# Side-chain chemistry at a minibinder interface with cytochrome b pre-mRNA-processing protein 3

A protein surface that mixes hydrophobic and charged groups poses a double problem: a binder must cover the nonpolar side chains while replacing the hydrogen bonds that their polar neighbours made with water. The largely helical site studied here, on cytochrome b pre-mRNA-processing protein 3 from Alphaproteobacteria, presented such a mixture. All structures and changes in binding came from computation, not from experiment.

Target sequence, possibly one domain of the protein: MLNRLFRKKISERTVAELYGAIVEQARQPVFFRDLGVPDTLEGRFETISLHAWLVMRRLAMGGPAVADFNQALFDFMFADLDFNLRELGASDMKVGERVKELASHYYGRVQAYDTGLAGTDGATLEAALDRNLYGSTLPEPEHVAAMAAYARRQLAHLEAFPVERLLAGDITFIS

Starting minibinder: MSPEEELEEIYEDMREAFSEGDDTAFDEFKEEFIEFIEENADDDAAAYYLAKVMNLEWQHQLR

Predicted complex (target, then binder):
């Protein structure tokens, strides 16, 4: 009964509101000015991807009961990311190739962040961030460490954040 | 049945298996999806359903 009620309440407006909040947080100047993320289209894309990972990981903790909402958020985000790639000059690529490349790119980051968070086989979140968020730039180690600390604080905050508020499109981030 | 309709059906089977906690069925439908994708790699709908299945698989791994 409860799962049916949650599925019936997934609105496009609610999903759009939550995604908008993710993007708004990812646009905060602190990441670029103070933490050294490249202020490029790639750096902005990777910062959105990092924040999407944080929120969608929180949603996944709700298990099957919130899976349809998680999927709706993913579909909305993926459509937005794909639209932005088309505007960047990927218009000559076949749709299928572009979409597959975006999916592989996004889930490569997700897997790297999950592995770094778990610490398996010496993996660190810092190394995952350096490789995936900072990319080919040479960030100061203190910036990478501060970004990893931010991500860990945000994960802890979101783990305690009520899932019912997320399902209503409502979220607060720490700074 | 069109390739898109087949992909949707397999995806919905996976989603239902996930919802029911049936890991064996989930894995069997995932294999069916992979085989269909390999046979239909150039279909545009296949790429969108691949992305959706990747997200569902990720959720399955985290639960």
């Amino acid at each position: 009964m409860l799962n049916r009620l949650f599925r019936k309440k997934i609105s496009e407006r609610t999903v759009a509101e939550l995604y908008g909040a993710i993007v708004e947080q990812a646009r905060q100047p602190v990441f670029f000015r103070d933490l050294g993320v490249p202020d490029t289209l790639e750096g902005r894309f990777e910062t959105i991807s990092l924040h999407a990972w944080l929120v969608m990981r929180r949603l996944a903790m709700g298990g099957p009961a919130v899976a349809d909402f998680n999927q709706a958020l993913f579909d909305f985000m993926f459509a937005d990311l794909d639209f932005n790639l088309r505007e960047l000059g990927a218009s000559d690529m076949k749709v299928g190739e572009r979409v597959k490349e975006l999916a592989s790119h996004y889930y490569g980051r997700v897997q790297a962040y999950d592995t770094g968070l778990a610490g398996t086989d010496g993996a660190t979140l810092e190394a995952a961030l350096d490789r995936n968020l900072y990319g080919s730039t040479l960030p100061e180690p203190e910036h990478v460490a501060a970004m990893a600390a931010y991500a860990r604080r945000q994960l802890a905050h979101l783990e305690a954040f009520p899932v019912e508020r997320l399902l209503a499109g409502d979220i607060t981030f720490i700074s | 049945m069109s390739p898109e309709e087949e992909l949707e059906e397999i995806y919905e089977d996976m989603r239902e298996a996930f919802s029911e906690g049936d890991d064996t069925a989930f894995d069997e439908f995932k294999e069916e999806f992979i085989e269909f994708i390999e046979e239909n790699a150039d279909d545009d709908a296949a790429a969108y359903y691949l992305a959706k299945v990747m997200n569902l698989e990720w959720q399955h791994q985290l639960r």

The binder's helix 3 lay across target Phe74, Phe78, Val99 and Tyr107, while its helix 1 reached target Arg7, Pro64 and Asp68. Each step introduced mutations into the current lead, the best binder so far, and was judged against it. Because mutations came in groups, explanations involving individual residues are inferences.

## Step 1: p.Arg15Asp, p.Phe18Met, p.Ser19Val and p.Met54Val

These mutations greatly reduced predicted binding. In the starting binder, Arg15 formed a salt bridge with target Asp68, Phe18 rested on target Pro64 and Ala67, and Met54 met target Ala103 and Tyr107; Ser19 was peripheral. The variant could not be placed reliably, but aspartate may have repelled target Asp68, and the valines may have weakened the binder's helices.

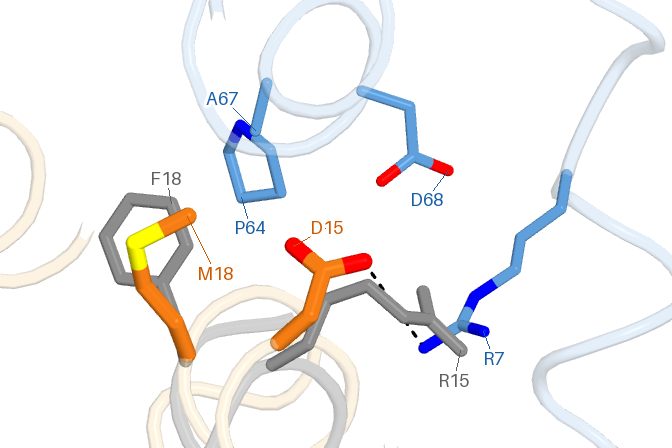
Binder p.Arg15Asp and p.Phe18Met are shown with old side chains in gray, new ones in orange, and target Arg7, Pro64, Ala67 and Asp68 in blue. Here and below, any dashes link polar atoms that lie close in one sampled model; only those that persist from model to model count as bonds in the text.

## Step 2: p.Phe18Tyr, p.Lys52Phe, p.Asn55Glu and p.Leu62Tyr

This variant was expected to be a much weaker binder. Binder Lys52 had paired with target Asp75, and binder Asn55 had hydrogen-bonded to target Asn70, Gln71 and Tyr107. No dependable complex emerged. Phenylalanine could not have kept the salt bridge, and glutamate probably brought a poorly solvated charge beside target Phe74.

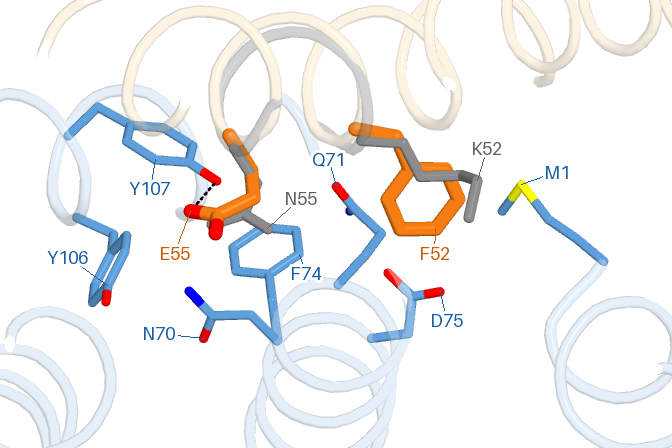
Binder p.Asn55Glu and p.Lys52Phe appear with target Asn70, Gln71, Phe74, Asp75 and Tyr107.

## Step 3: p.Asp13Asn, p.Ala51Met, p.Asn55Phe and p.Trp58Tyr

Predicted binding improved, and the variant became the current lead. Binder Phe55 gave up asparagine's side-chain hydrogen bonds but lay against target Met56, Asn70, Gln71, Phe74 and Tyr107, suggesting that a nonpolar ring suited this partly aromatic pocket. The backbones of binder Phe55 and Met51 hydrogen-bonded to target Tyr107, and Met51 retained alanine's contacts with target Phe74 and Phe78.

Binder Asn13 gained a hydrogen bond to target Arg4. Binder Tyr58 covered less surface than tryptophan, leaving target Trp53, Met56, Arg57 and Tyr107, but still touched target Val110 and bonded to Asp114 on that chain. Binder Gln59 also acquired a hydrogen bond to the backbone of target Ala67.

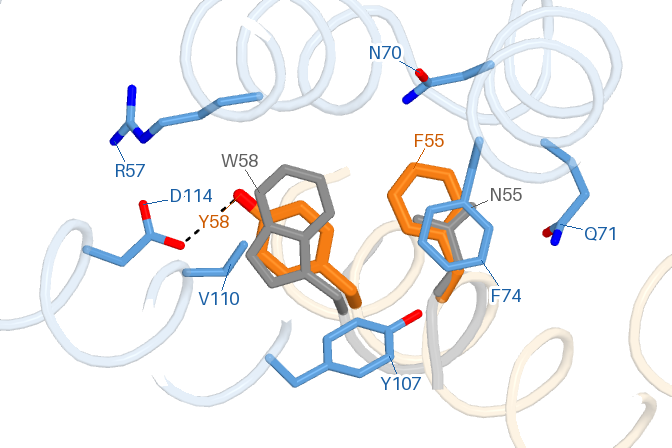
Binder p.Asn55Phe and p.Trp58Tyr are drawn among target Asn70, Phe74, Tyr107, Val110 and Asp114.

## Step 4: p.Glu9Ile, p.Arg15Gln, p.Tyr48Phe and p.Arg63Pro

The design underperformed the current lead in silico. Salt bridges from binder Glu9 to target Arg4 and from binder Arg15 to target Asp68 gave way to glancing contacts, and binder Glu12 lost its pairing with target Arg7. Binder Phe48 kept tyrosine's contacts and position 63 was marginal, so lost charge pairing seemed the likelier cause.

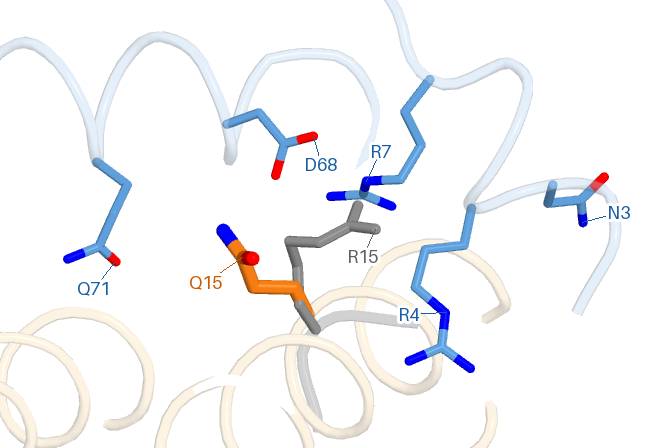
Binder p.Arg15Gln is shown near target Arg7, Asp68 and Gln71.

## Step 5: p.Glu12Trp, p.Glu16Leu and p.Gln59Asn

Together, these mutations were expected to hurt binding severely. The binder's glutamates had paired with target Arg7 and Arg4, whose charges neither tryptophan nor leucine could balance, although Trp12 lay against target Asn3 and Arg7. Binder Asn59, a methylene shorter than glutamine, lost the hydrogen bonds to target Ala67 and Asn70. Nearby, binder Leu62 lost contact with target Arg57 and Ala60.

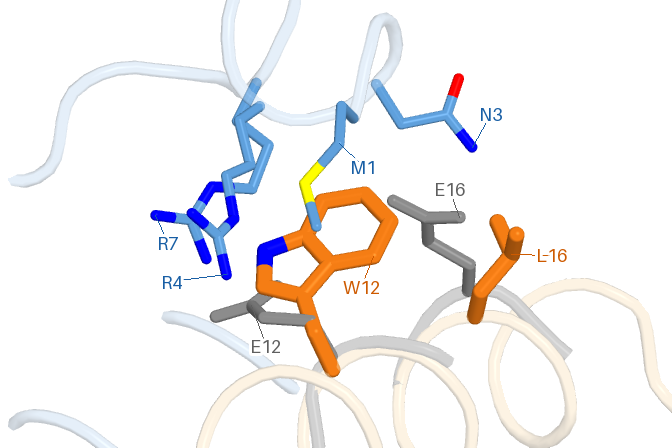
Binder p.Glu12Trp and p.Glu16Leu appear beside target Asn3, Arg4 and Arg7.

## Step 6: p.Tyr11Thr, p.Ser19Trp and p.Gln59Val

Predicted binding was sharply reduced. The modelled arrangement was uncertain, but valine lacked the amide through which binder Gln59 had bonded to target Ala67 and Asn70. Bulky tryptophan also replaced binder Ser19, a hydrogen-bond partner of target Asn3, whereas binder Tyr11 had only grazed target Gln71.

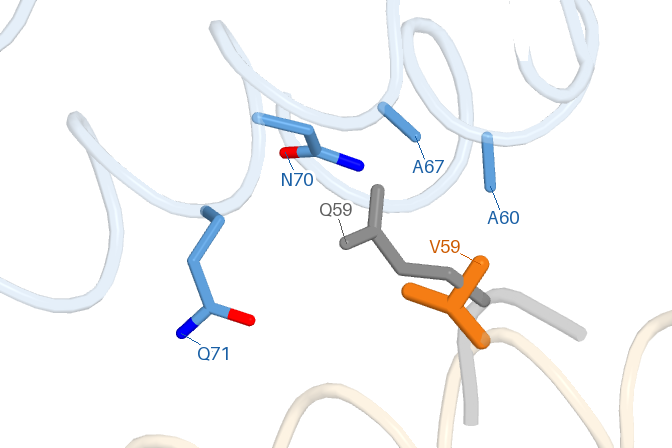
Binder p.Gln59Val is drawn with target Ala60, Ala67, Asn70 and Gln71.

## Step 7: p.Arg15Phe, p.Glu16Arg, p.Phe18Pro and p.Tyr48Glu

A far weaker binder was expected from this combination. With no trustworthy complex, several explanations remained open. Binder Arg16 reversed a charge that had complemented target Arg4, proline probably distorted the binder's helix 1, and binder Glu48 put a carboxylate where tyrosine had covered target Val95 and Val99.

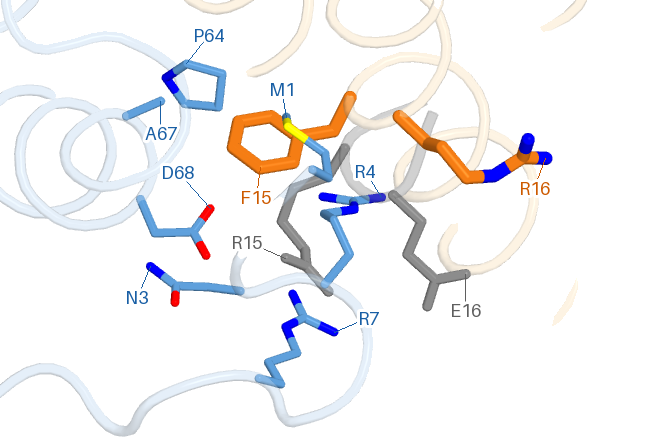
Binder p.Arg15Phe and p.Glu16Arg are shown with target Arg4, Arg7 and Asp68.

## Step 8: p.Asp44Leu, p.Phe55Ala and p.Gln59Thr

In silico, the variant underperformed by a wide margin. Its placement was unresolved, but alanine presumably left empty the space that binder Phe55 had filled beside target Phe74 and Tyr107. Leucine could not reproduce the side-chain hydrogen bonding of binder Asp44, which had engaged the backbone of target Gly96, and threonine lacked the reach of binder Gln59.

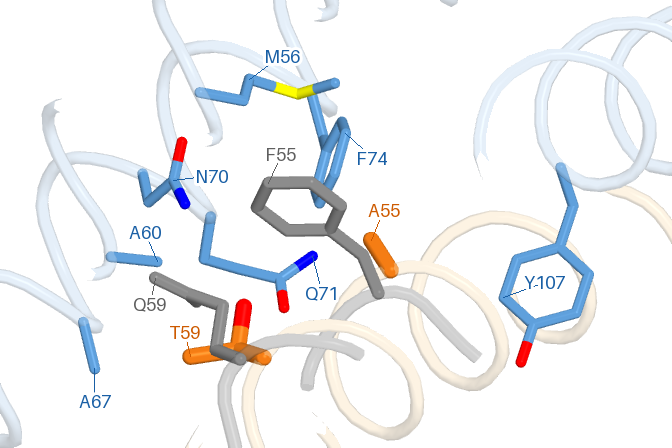
Binder p.Phe55Ala and p.Gln59Thr appear among target Met56, Ala67, Asn70, Phe74 and Tyr107.

## Step 9: p.Glu12Ala, p.Arg15Leu, p.Ala47Arg and p.Gln59Met

This set caused a large reduction in predicted binding. Binder Ala47 had nestled against target Gly96, Val99 and Lys100, where arginine risked both crowding and charge repulsion. The other mutations removed groups that had formed salt bridges with target Arg7 and Asp68 and hydrogen bonds with target Ala67 and Asn70. No reliable geometry was available to distinguish these effects.

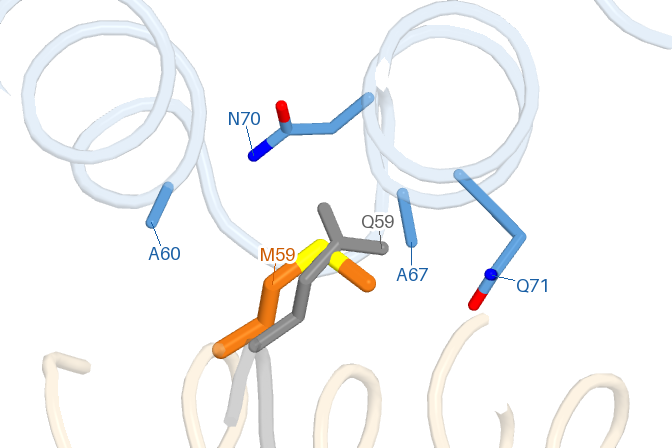
Binder p.Gln59Met is shown beside target Ala60, Ala67, Asn70 and Gln71.

## Step 10: p.Asn13Met, p.Ala41Asp, p.Asp44Thr and p.Ala47Ile

The mutations were expected to hurt binding. Binder positions 13, 41 and 44 lost their hydrogen bonds to target Arg4, Lys100 and Gly96, respectively. Binder Thr44 touched target Val95 instead, and binder Ile47 reached only the residues that alanine had already met. The added nonpolar bulk apparently did not repay the polar losses.

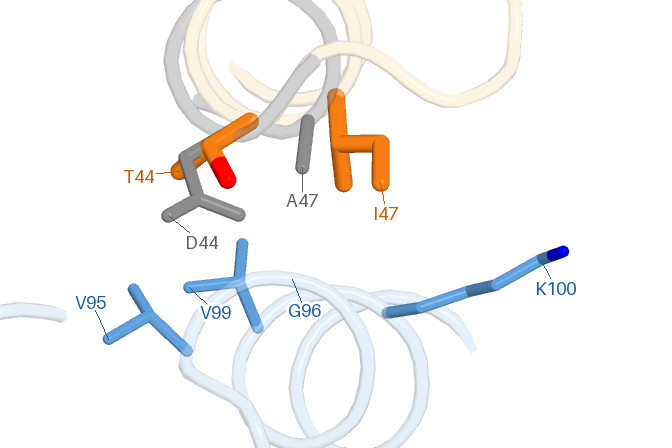
Binder p.Ala47Ile and p.Asp44Thr are drawn with target Val95, Gly96, Val99 and Lys100.

## Step 11: p.Arg15Gln, p.Glu16Asp, p.Met51Ala and p.Leu62Met

This design outperformed the current lead in silico and replaced it. Binder Gln15 gave up the salt bridge to target Asp68 but stayed against target Arg7 without bringing a like charge. Binder Asp16 paired with both target Arg4 and Arg7, taking over the latter from binder Glu12. Since p.Arg15Gln had also appeared in the unfavourable step 4, any benefit may have depended on the surrounding acidic residues or been masked there.

The restored binder Ala51 touched target Phe78 but no longer its Phe74, and binder Met62 preserved leucine's contacts with target Arg57 and Ala60. Binder Tyr11 gained a hydrogen bond to target Gln71.

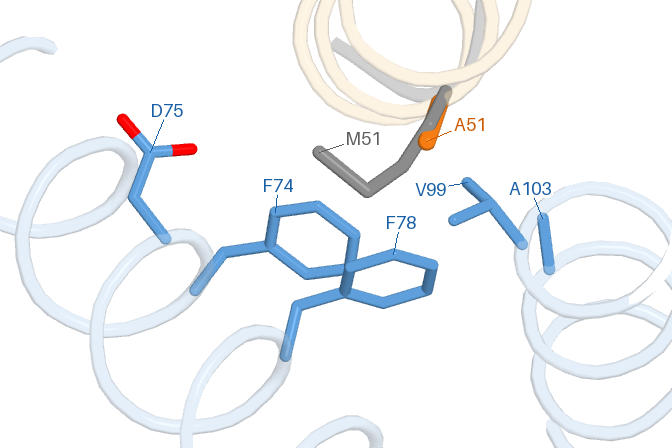
Binder p.Met51Ala appears with target Phe74, Phe78, Val99 and Ala103.

## Step 12: p.Asp16Pro, p.Ala51Val, p.Lys52Val and p.Phe55Tyr

Predicted binding was much reduced relative to the new lead. The charges that had linked binder Asp16 to target Arg4 and Arg7, and binder Lys52 to target Asp75, were gone. Proline and adjacent valines may also have destabilised the binder's helices, and tyrosine's hydroxyl may have fitted poorly at position 55, although the complex was too uncertain to tell.

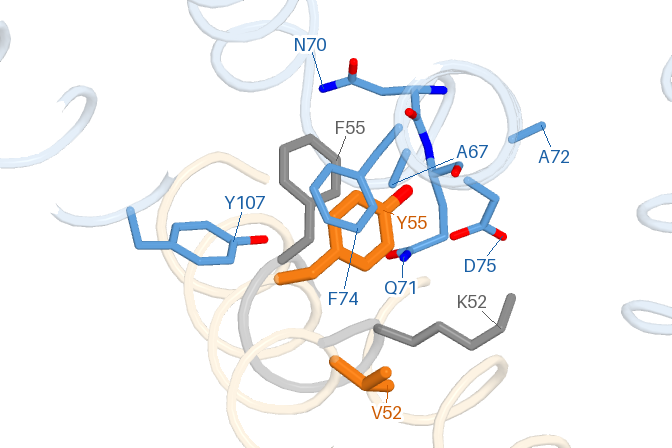
Binder p.Phe55Tyr and p.Lys52Val are superimposed on the earlier design's pose, beside target Gln71, Phe74, Asp75 and Tyr107.

## Step 13: p.Glu9Lys, p.Glu20Ser, p.Ala51Leu and p.Lys52Arg

The result was expected to be a considerably weaker binder. The contacts explained this only in part: binder Leu51 extended its packing to target Phe74, Val99, Ala103 and Tyr107, binder Arg52 kept lysine's interactions, and position 20 had been peripheral. The visible costs were the salt bridge from binder Glu9 to target Arg4 and the contact between binder Tyr48 and target Val95.

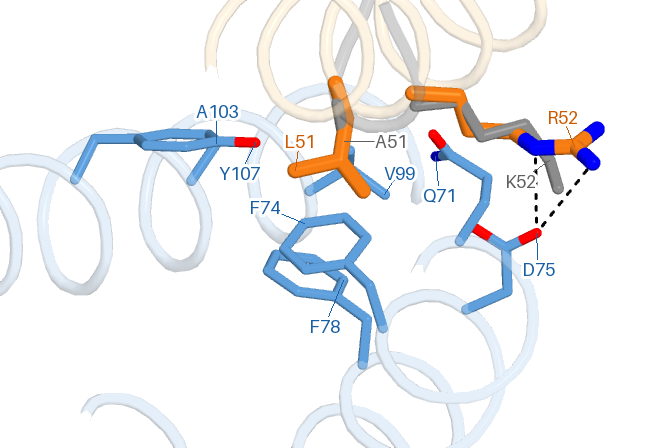
Binder p.Ala51Leu and p.Lys52Arg are shown among target Phe74, Asp75, Phe78 and Tyr107.

## Step 14: p.Gln15Asp, p.Ala51Phe and p.Lys52Tyr

These mutations were expected to hurt binding substantially. Binder Asp15 paired with target Lys8 but approached the like charge of target Asp68, while binder Tyr52 touched target Asp75 without a salt bridge. Binder Phe51 lay against target Val99, Lys100, Ala103 and Tyr107 instead of Phe78. Polar links from binder Glu9 and Tyr11 also disappeared, suggesting that broader packing came at the expense of complementarity.

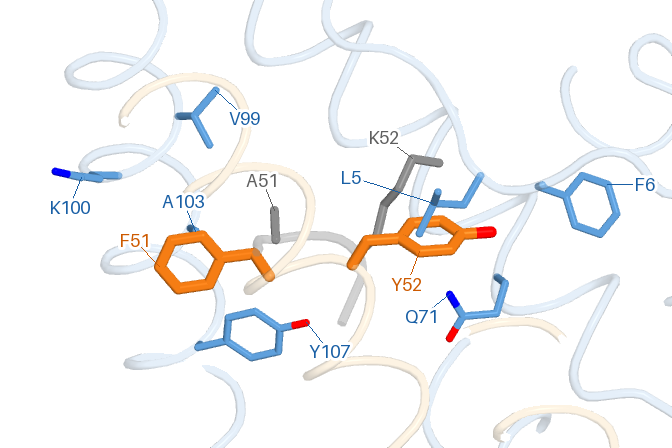
Binder p.Lys52Tyr and p.Ala51Phe are drawn with target Leu5, Gln71, Val99, Ala103 and Tyr107.

## Step 15: p.Phe18Ile, p.Lys52Asn, p.Met54Lys and p.Arg63Val

The variant underperformed heavily in silico. The binder shifted, and its Ile18 did not maintain phenylalanine's contacts with target Pro64 and Ala67. Binder Asn52 bonded to target Gln71 but lost the pairing with target Asp75, binder Lys54 brought a charged side chain against target Tyr107, and position 63 remained marginal. New contacts with target Leu5, Phe6 and Asp68 apparently did not compensate.

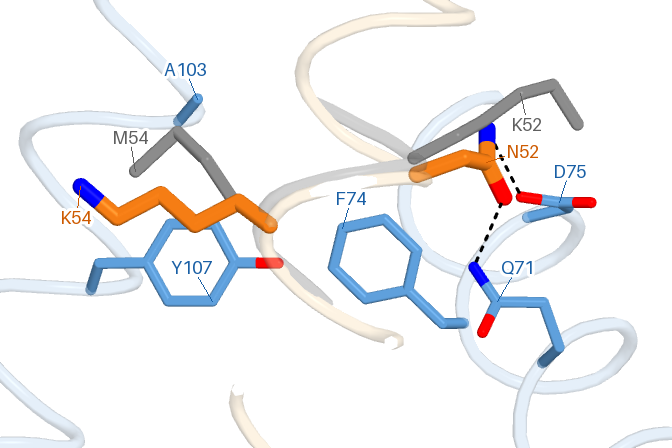
Binder p.Lys52Asn and p.Met54Lys appear near target Gln71, Phe74, Asp75 and Tyr107.

## Step 16: p.Phe36Val, p.Ala41Pro and p.Tyr48Ile

This combination was expected to help binding and was carried forward. Binder Pro41 restored a backbone hydrogen bond to target Lys100 that the current lead lacked, perhaps by stiffening the loop. Binder Ile48 kept tyrosine's contact with target Val99 but not Val95. Position 36, in the binder's helix 2, had no persistent target contact before or after, so its role was unexplained.

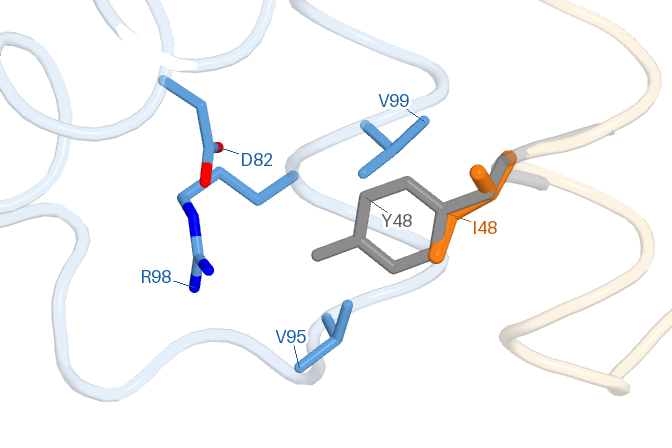
Binder p.Tyr48Ile is shown with target Asp82, Val95, Arg98 and Val99.

## The final design and the preferences of the site

The design from step 16 was the best overall, with predicted binding greatly improved over the start. It carried p.Asp13Asn, p.Arg15Gln, p.Glu16Asp, p.Phe36Val, p.Ala41Pro, p.Tyr48Ile, p.Asn55Phe, p.Trp58Tyr and p.Leu62Met.

Final sequence: MSPEEELEEIYENMQDAFSEGDDTAFDEFKEEFIEVIEENPDDDAAAIYLAKVMFLEYQHQMR

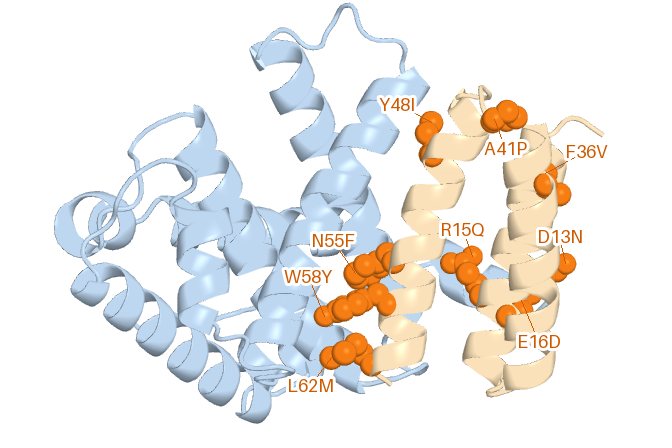
The final complex is shown with the target in pale blue, the binder in pale orange, and side chains that differ from the start as orange spheres.

The predictions favoured a nonpolar centre on the binder's helix 3, with Phe55 against target Met56, Phe74 and Tyr107, flanked by alanines at binder positions 47 and 51 and hydrophobic side chains at 48, 54 and 62. Around it they favoured matched polar groups: binder Asp44 for the backbone of target Gly96, Lys52 for target Asp75, Tyr58 for target Asp114, and Gln59 for target Ala67, Asn70 and Gln71. On the binder's helix 1, they favoured acids at 9, 12 and 16 facing target Arg4 and Arg7, neutral amides at 13 and 15, Tyr11 beside target Gln71, and Phe18 over target Pro64 and Ala67.

Every variant that replaced binder Phe18, Lys52, Phe55 or Gln59 had much weaker predicted binding, although none of those mutations was tested alone. Extra bulk at binder position 51 offered no dependable gain: methionine appeared in an improved design, but valine, leucine and phenylalanine appeared only in poorer ones. The predictions also argued against removing the acids that faced the target's arginines, placing charges on hydrophobic contacts, and introducing proline into a helix rather than a loop.